The target was the regulatory protein MarR from Bacteroidaceae.

Target sequence: MEKESAAFRELMLQLFRTRMTFRRAVQRALKKTEAGITFEMLQVLRCLWEEQGISQQVLAERIAKGKAALSNLIMNLEKKNYVYRLENPSDRRNKQVFLSEEGSLFYKRISIALDAIYESAGVAIGLEKVKSMSADLKLTGDVLEKV

Starting nanobody, numbered sequentially along the chain: QVQLVESGGGLVQAGGSLRLSCAASGRTSSIFLMGWFRQAPGKEREIVGAIPSRNDAPYYADSVRGRVTISRDYAQNTVYLQMNSLKPEDTAVYYCAAIVRPRGTIYLTEDNMDYWGQGTQVTVSS

Backbone model:
Amino acid sequence: MEKESAAFRELMLQLFRTRMTFRRAVQRALKKTEAGITFEMLQVLRCLWEEQGISQQVLAERIAKGKAALSNLIMNLEKKNYVYRLENPSDRRNKQVFLSEEGSLFYKRISIALDAIYESAGVAIGLEKVKSMSADLKLTGDVLEKV
Amino acid sequence: QVQLVESGGGLVQAGGSLRLSCAASGRTSSIFLMGWFRQAPGKEREIVGAIPSRNDAPYYADSVRGRVTISRDYAQNTVYLQMNSLKPEDTAVYYCAAIVRPRGTIYLTEDNMDYWGQGTQVTVSS
């Protein structure tokens, strides 16, 4: 009982530390672009790259941010001409967000730098071990969803 | 200059389907977004749906969501509105519209469209 609890707690601590290390690596790559794009802004761009025209509500859920925080991120990205919105004033709850051409080009550039990070880490760890860890993390997430 | 020509309107029974076309000509490379509006007798012109030129993520008004699909043919500079499960309240003149000057937020209203087609009548009988 105590062995399982302590081991799982350590796993959760290592996941948190790994996430923070990943965030810092991405922030270094973003800083080199000099575009003034934060990690959070990049998460917005990534979500839009995967699916354009999603509502602000769906986008907030996908990046785990509150409505106000997302609205600020979108406003800053609009000022940079990286995103735009479609709004029907008769239905203000359905504001769809899109990548602009400039935002799409930026994401393509940063994706090359991100892919270099992923490849370097993947080679260092080994492809089969990375695949095994991904499966184990999925199982872990599924177990946690039920508790 | 951009010219928009709608076609495909007509009379259809409730529950039926109809496909409208909007062919764009002129400076079509300047088009940022194309949309469909409709105007029922005695009512204001309202958005039905829209699609940006550089992606395939259409917007649909709630009144038609789930019953319409917007698609396009890039080679023909044509946007389509497929309407299914038509109701008598869908009876209206349907207009194609375009925006050529994008802004950070695009309001899908009559006043914000740069170009309009002539309209095509859709009549849904009971």

All structures and effects on binding were computed rather than measured, and may be mistaken.

The first variant was F32I+P52I+L108F. In the starting nanobody, F32 in CDR1 rested on target Y84, P52 in CDR2 lay against target F98, and L108 in CDR3 shared a backbone hydrogen bond with target E87. The mutations were predicted to weaken binding greatly. No reliable pose emerged, so the contacts could not show which change was responsible.

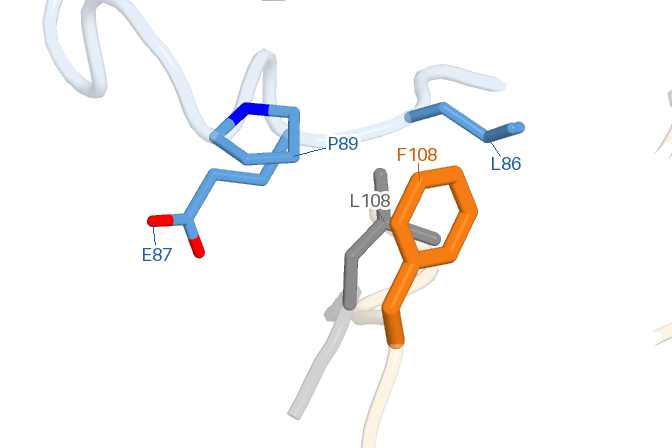
L108F beside target L86, E87 and P89, with the old side chain gray, the new one orange and target residues blue. These views use one predicted model apiece and draw its polar contacts as dashes; only those that persist from model to model count as bonds in the text.

P52E+T105K put charges in place of the proline on target F98 and of a CDR3 threonine hydrogen-bonded to target E78. This variant was expected to be a far weaker binder, and its placement was uncertain. Burying a carboxylate against an aromatic ring may have cost more than a lysine near acidic residues could repay.

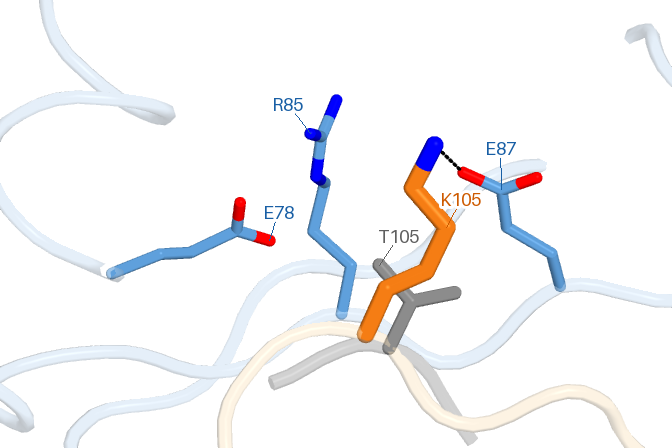
T105K with target E78, R85 and E87.

Y107H+L108Y altered CDR3 neighbors that both met target E87, Y107 through packing and L108 through its backbone. Predicted binding was reduced. H107 hydrogen-bonded to E87, but Y108 gave up the backbone bond and leaned on target L86 and P89. The nanobody shifted, losing CDR2 hydrogen bonds to target Y84 and N88. Perhaps the larger ring fitted only by disturbing the backbone pairing.

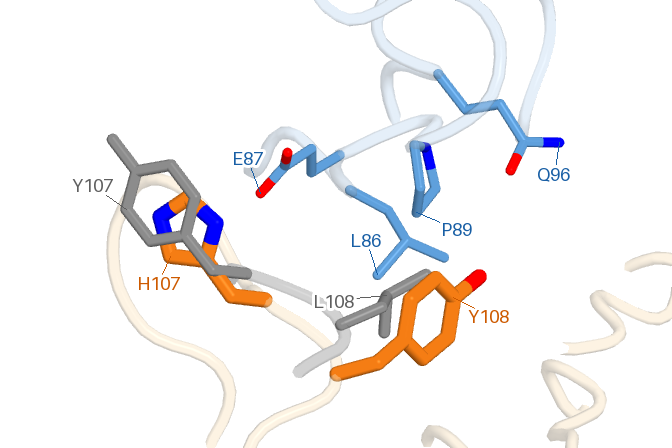
Y107H+L108Y with target L86, E87, P89 and Q96.

In T105S+Y107E, the threonine bonded to target E78 became smaller and the tyrosine on target E87 became acidic. The pair was predicted to destabilize the complex. S105 switched its hydrogen bond to E87, while E107 touched target P89 and sat close to E87, where like charges probably repelled.

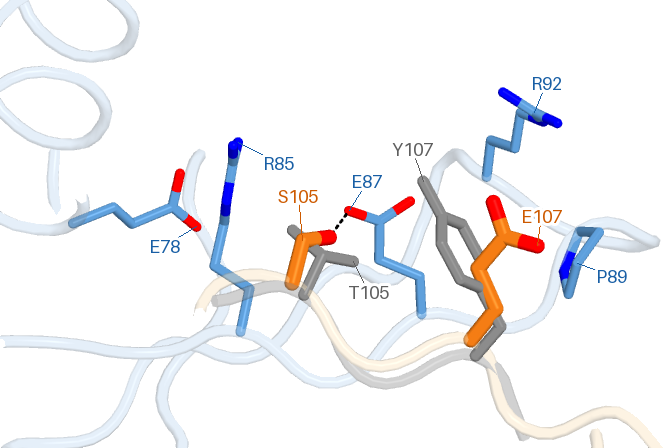
T105S+Y107E near target E78, R85, E87 and P89.

F32Y+Y107I added a hydroxyl to the ring on target Y84 and replaced the ring on target E87 with a branched aliphatic group. A weaker binder was expected. The pose was too uncertain for contacts to explain why.

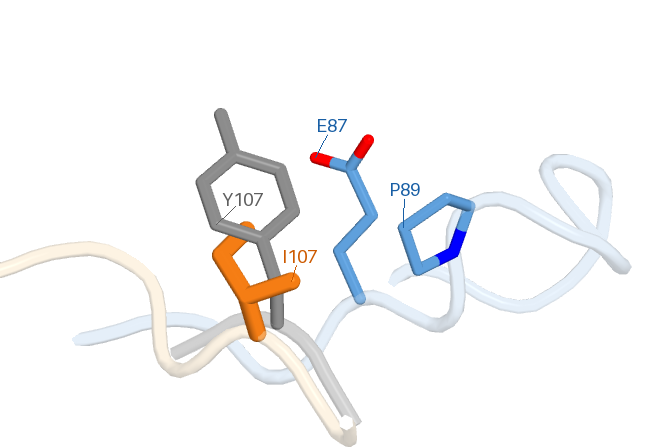
Y107I beside target E87 and P89.

T105Y+Y107H revisited the residues facing target E78 and E87, respectively. Predicted binding was essentially unchanged, and the starting nanobody remained the parent. Y105 left E78, packed along target R85, E87 and K95, and hydrogen-bonded to the latter two. H107 lay on E87 and P89. These contacts may simply have replaced what was lost. Since histidine was tolerated here, L108Y became the likelier culprit in Y107H+L108Y.

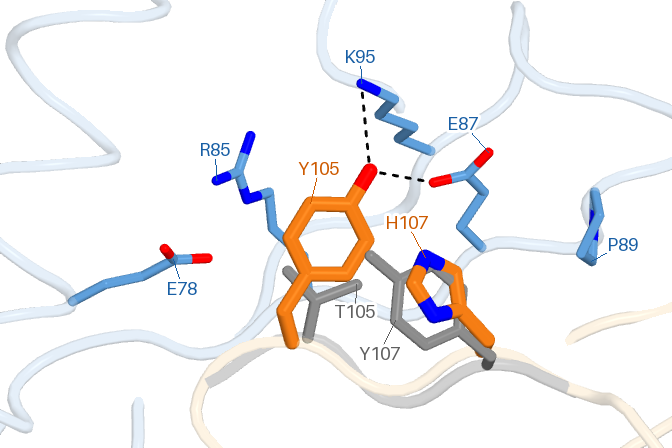
T105Y+Y107H among target E78, R85, E87, P89 and K95.

P58A+P102Q removed a CDR2 proline whose backbone bonded to target Q96 and a CDR3 proline with no lasting target contact. The variant was predicted to strengthen binding and became the parent. A58 only grazed Q96, Q102 still had no steady partner, and binder N55 moved its hydrogen bond from target Y84 to Q52. The contacts did not explain the gain, although losing the prolines might have let the loops settle differently.

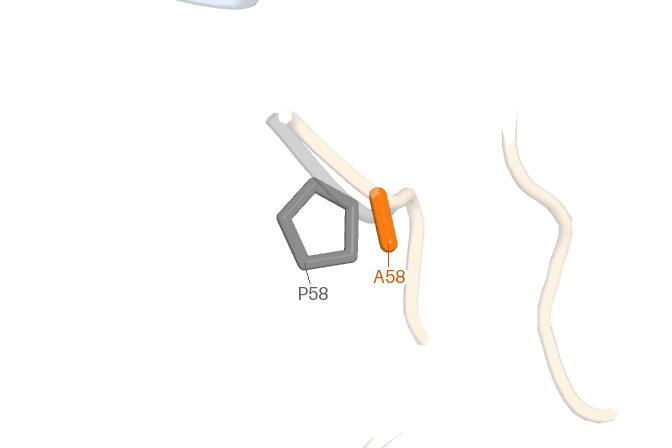
P58A, with no target residue near enough to be drawn.

Next came L33V+Y59E. L33 in CDR1 had touched target L86, while Y59 in CDR2 had packed against target N88 and Q96 and hydrogen-bonded to N88. Predicted binding fell sharply, and no dependable pose was found. Valine may have been too short to reach L86, and glutamate would have traded a broad ring for a negative charge near target D91.

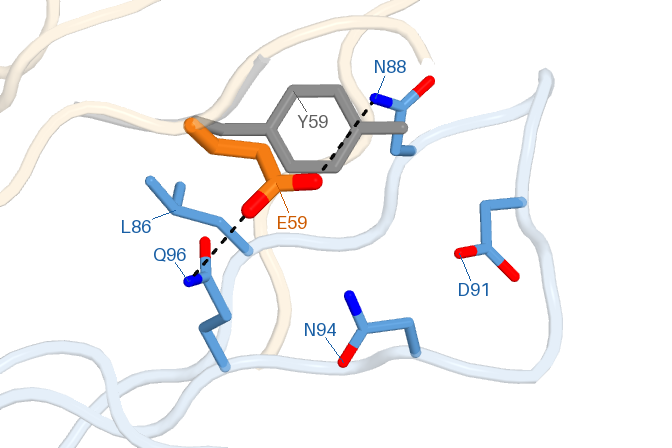
Y59E with target L86, N88, D91 and Q96.

L33S+Y107R placed serine at the contact with target L86 and arginine at the contact with target E87. These mutations were predicted to destabilize the complex severely. With the binding geometry unresolved, there was no evidence for a salt bridge from R107. Losing the hydrophobic contact of L33 was again a plausible cost.

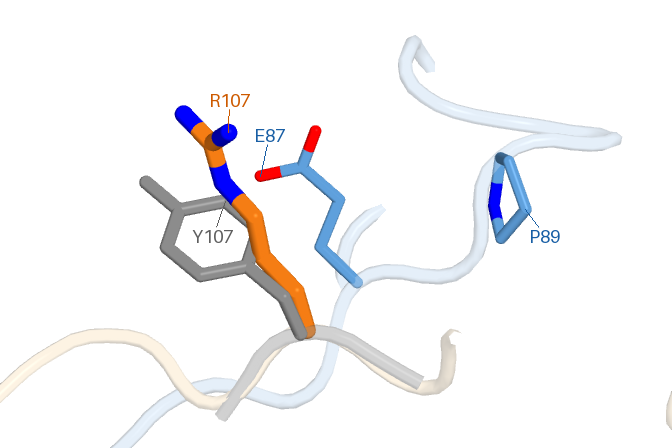
Y107R next to target E87 and P89.

N55T+A57V+T109V involved both CDR2 and CDR3. N55 had bonded to target Q52 and packed on Q52 and F98, A57 had touched F98, and T109 had rested on target P89. Predicted binding improved, making this the new parent. T55 kept the F98 contact without the hydrogen bond, V57 reached both Q52 and F98, and V109 stayed on P89. Binder P52 also gained contact with target L86. Fuller nonpolar packing probably helped, though no single mutation could be credited.

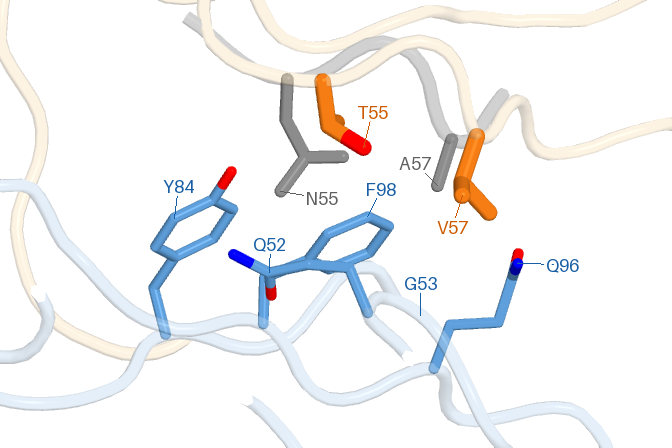
N55T+A57V around target Q52, Y84, Q96 and F98.

F32I+L33S+Y59F trimmed the side chains on target Y84 and L86 and removed the hydroxyl from the tyrosine bonded to target N88. The result was expected to be a much weaker binder. I32 still touched Y84, but S33 hardly reached L86, and F59 lay on N88 and target P89 without a hydrogen bond. The pose moved, taking binder P52 off Y84 and V57 off target Q52 and F98. The smaller side chains apparently could not hold the hydrophobic patch together.

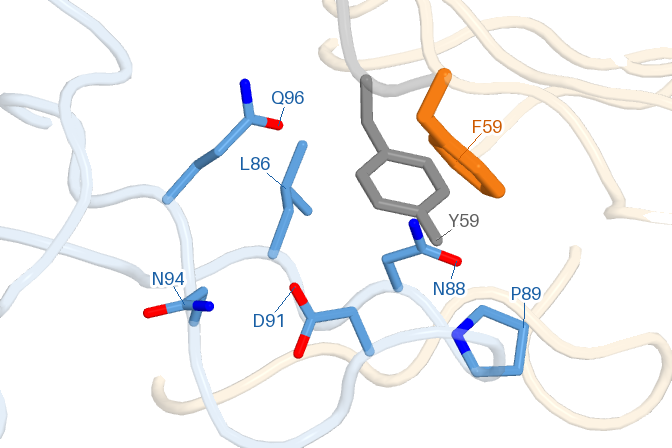
Y59F near target L86, N88, P89 and Q96.

R54S+G104L changed a CDR2 arginine, which in this parent lay against target E101, and a CDR3 glycine whose backbone paired with target R85. The combination was predicted to weaken binding. S54 only brushed target Y84 and L99. L104 kept the backbone bond and touched target E78, but binder T105 lost its hydrogen bonds to E78 and R85, and the backbone of binder A58 lost a bond to target Q96. The leucine may have crowded its neighbor, while serine offered little in return.

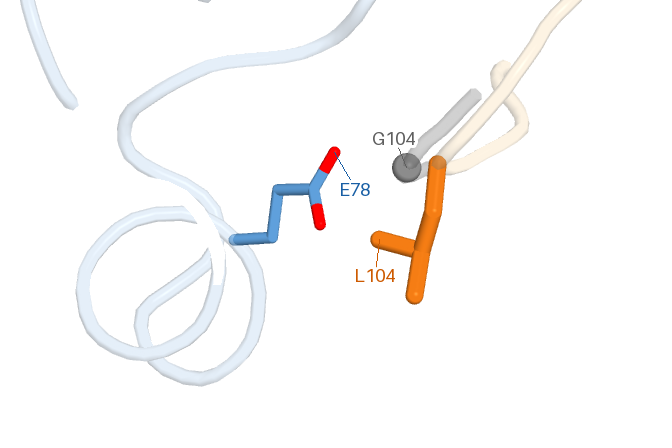
G104L beside target E78.

Y59F+L108P affected the hydrogen bond from Y59 to target N88 and the backbone bond from L108 to target E87. A large reduction in binding was predicted. Both bonds disappeared, although both new residues packed on target L86 and P89. Binder I47 and Y60 picked up contacts with target P89 and N88, respectively, while binder P52 left L86. Proline has no amide hydrogen to donate, so it probably interrupted the pairing with the target strand.

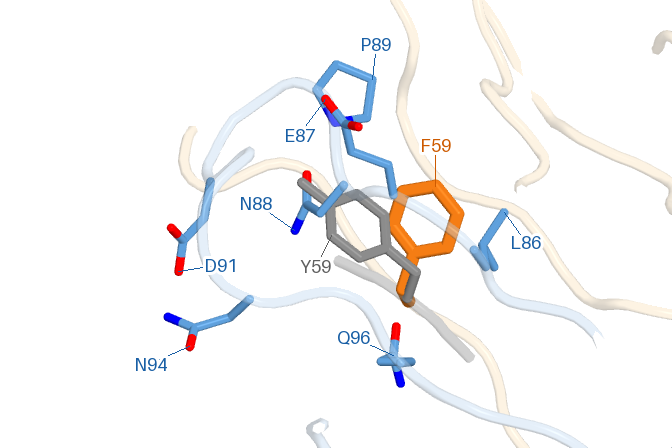
Y59F with target L86, E87, N88, P89 and Q96.

R54N+D111S replaced the arginine against target E101 and a CDR3 aspartate that had no steady partner on the target. This variant was predicted to stabilize the complex and was carried forward as the parent. N54 packed on target Y84 and hydrogen-bonded to it and to the backbone of target L99, while S111 made no lasting contact. The amide seemed to reach partners that serine had barely met, although removing the charge of D111 could also have contributed.

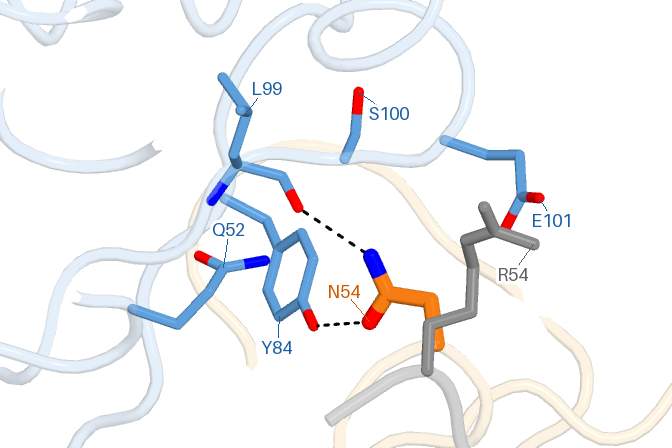
R54N among target Y84, L99, S100 and E101.

F32W+P52R enlarged the residue on target Y84 and the proline now nestled among target Y84, L86 and F98. Predicted binding was greatly reduced, and no trustworthy pose was obtained. A long, charged arginine probably suited that nonpolar site poorly, and the effect of tryptophan could not be separated from it.

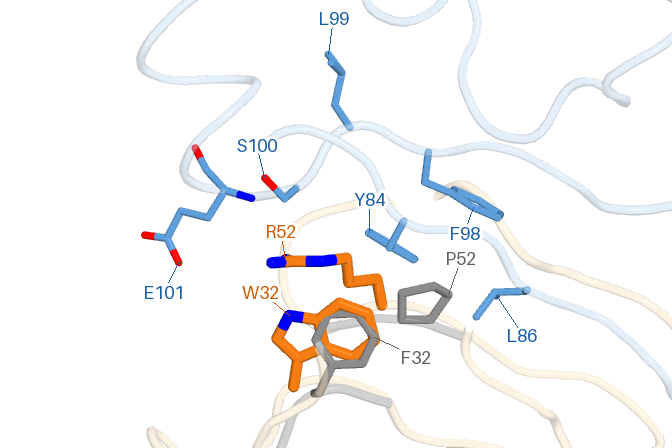
F32W+P52R with target Y84, L86, F98 and E101.

P52V+A58S+Y107V changed the same proline, the alanine grazing target Q96 and the tyrosine on target E87. It was expected to be a far weaker binder. S58 made a backbone bond to Q96 and V107 touched E87 and target P89, but V52 retained only target F98, and binder N54 lost its contacts with target Y84 and L99. As every variant replacing P52 fared poorly, its compact, rigid ring may have both fitted the patch and positioned CDR2.

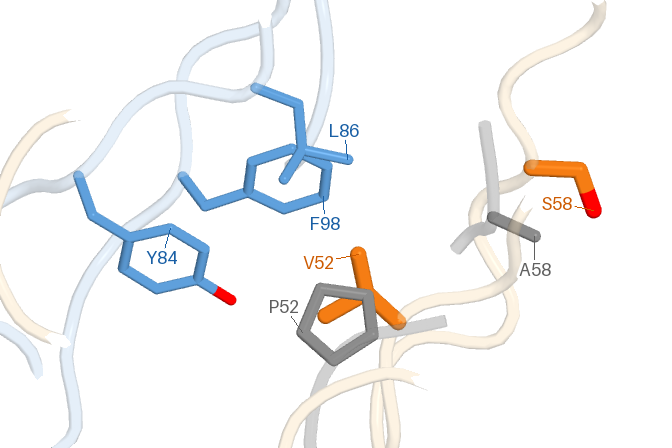
P52V+A58S near target Y84, L86 and F98.

The best design overall carried R54N+N55T+A57V+P58A+P102Q+T109V+D111S. It had a confidently modelled interface and was predicted to bind far more strongly than the starting nanobody.

Final sequence: QVQLVESGGGLVQAGGSLRLSCAASGRTSSIFLMGWFRQAPGKEREIVGAIPSNTDVAYYADSVRGRVTISRDYAQNTVYLQMNSLKPEDTAVYYCAAIVRQRGTIYLVESNMDYWGQGTQVTVSS

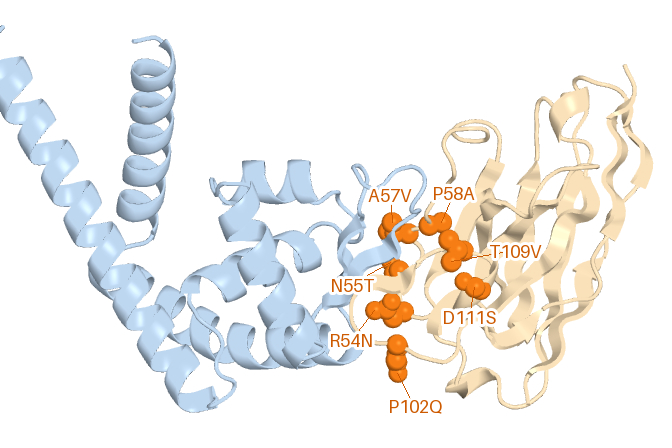
The final complex, with the target pale blue, the binder pale orange and side chains that differ from the start as orange spheres.

Taken together, the predictions favored a binder that covered the target's hydrophobic Y84, L86 and F98 and paired its backbone with the strand at R85 and E87. On the binder, that meant keeping aromatic F32, aliphatic L33 and compact P52 over the patch, with small branched T55 and V57 against target F98. The pairing ran through binder G104, I106 and L108, followed by a nonpolar V109 on target P89. Around this core, the preferred polar contacts came from an amide at binder position 54 for target Y84 and L99, a tyrosine at 59 for target N88, and a hydroxyl-bearing residue at 105, with a ring at 107 over target E87.

The predictions argued against replacing binder P52, shortening L33, removing the hydroxyl of Y59, adding bulk at 104, placing an acid at 107, or putting proline or an aromatic ring at 108. Because mutations were always made in combination, these preferences remained inferences, best supported where several variants agreed.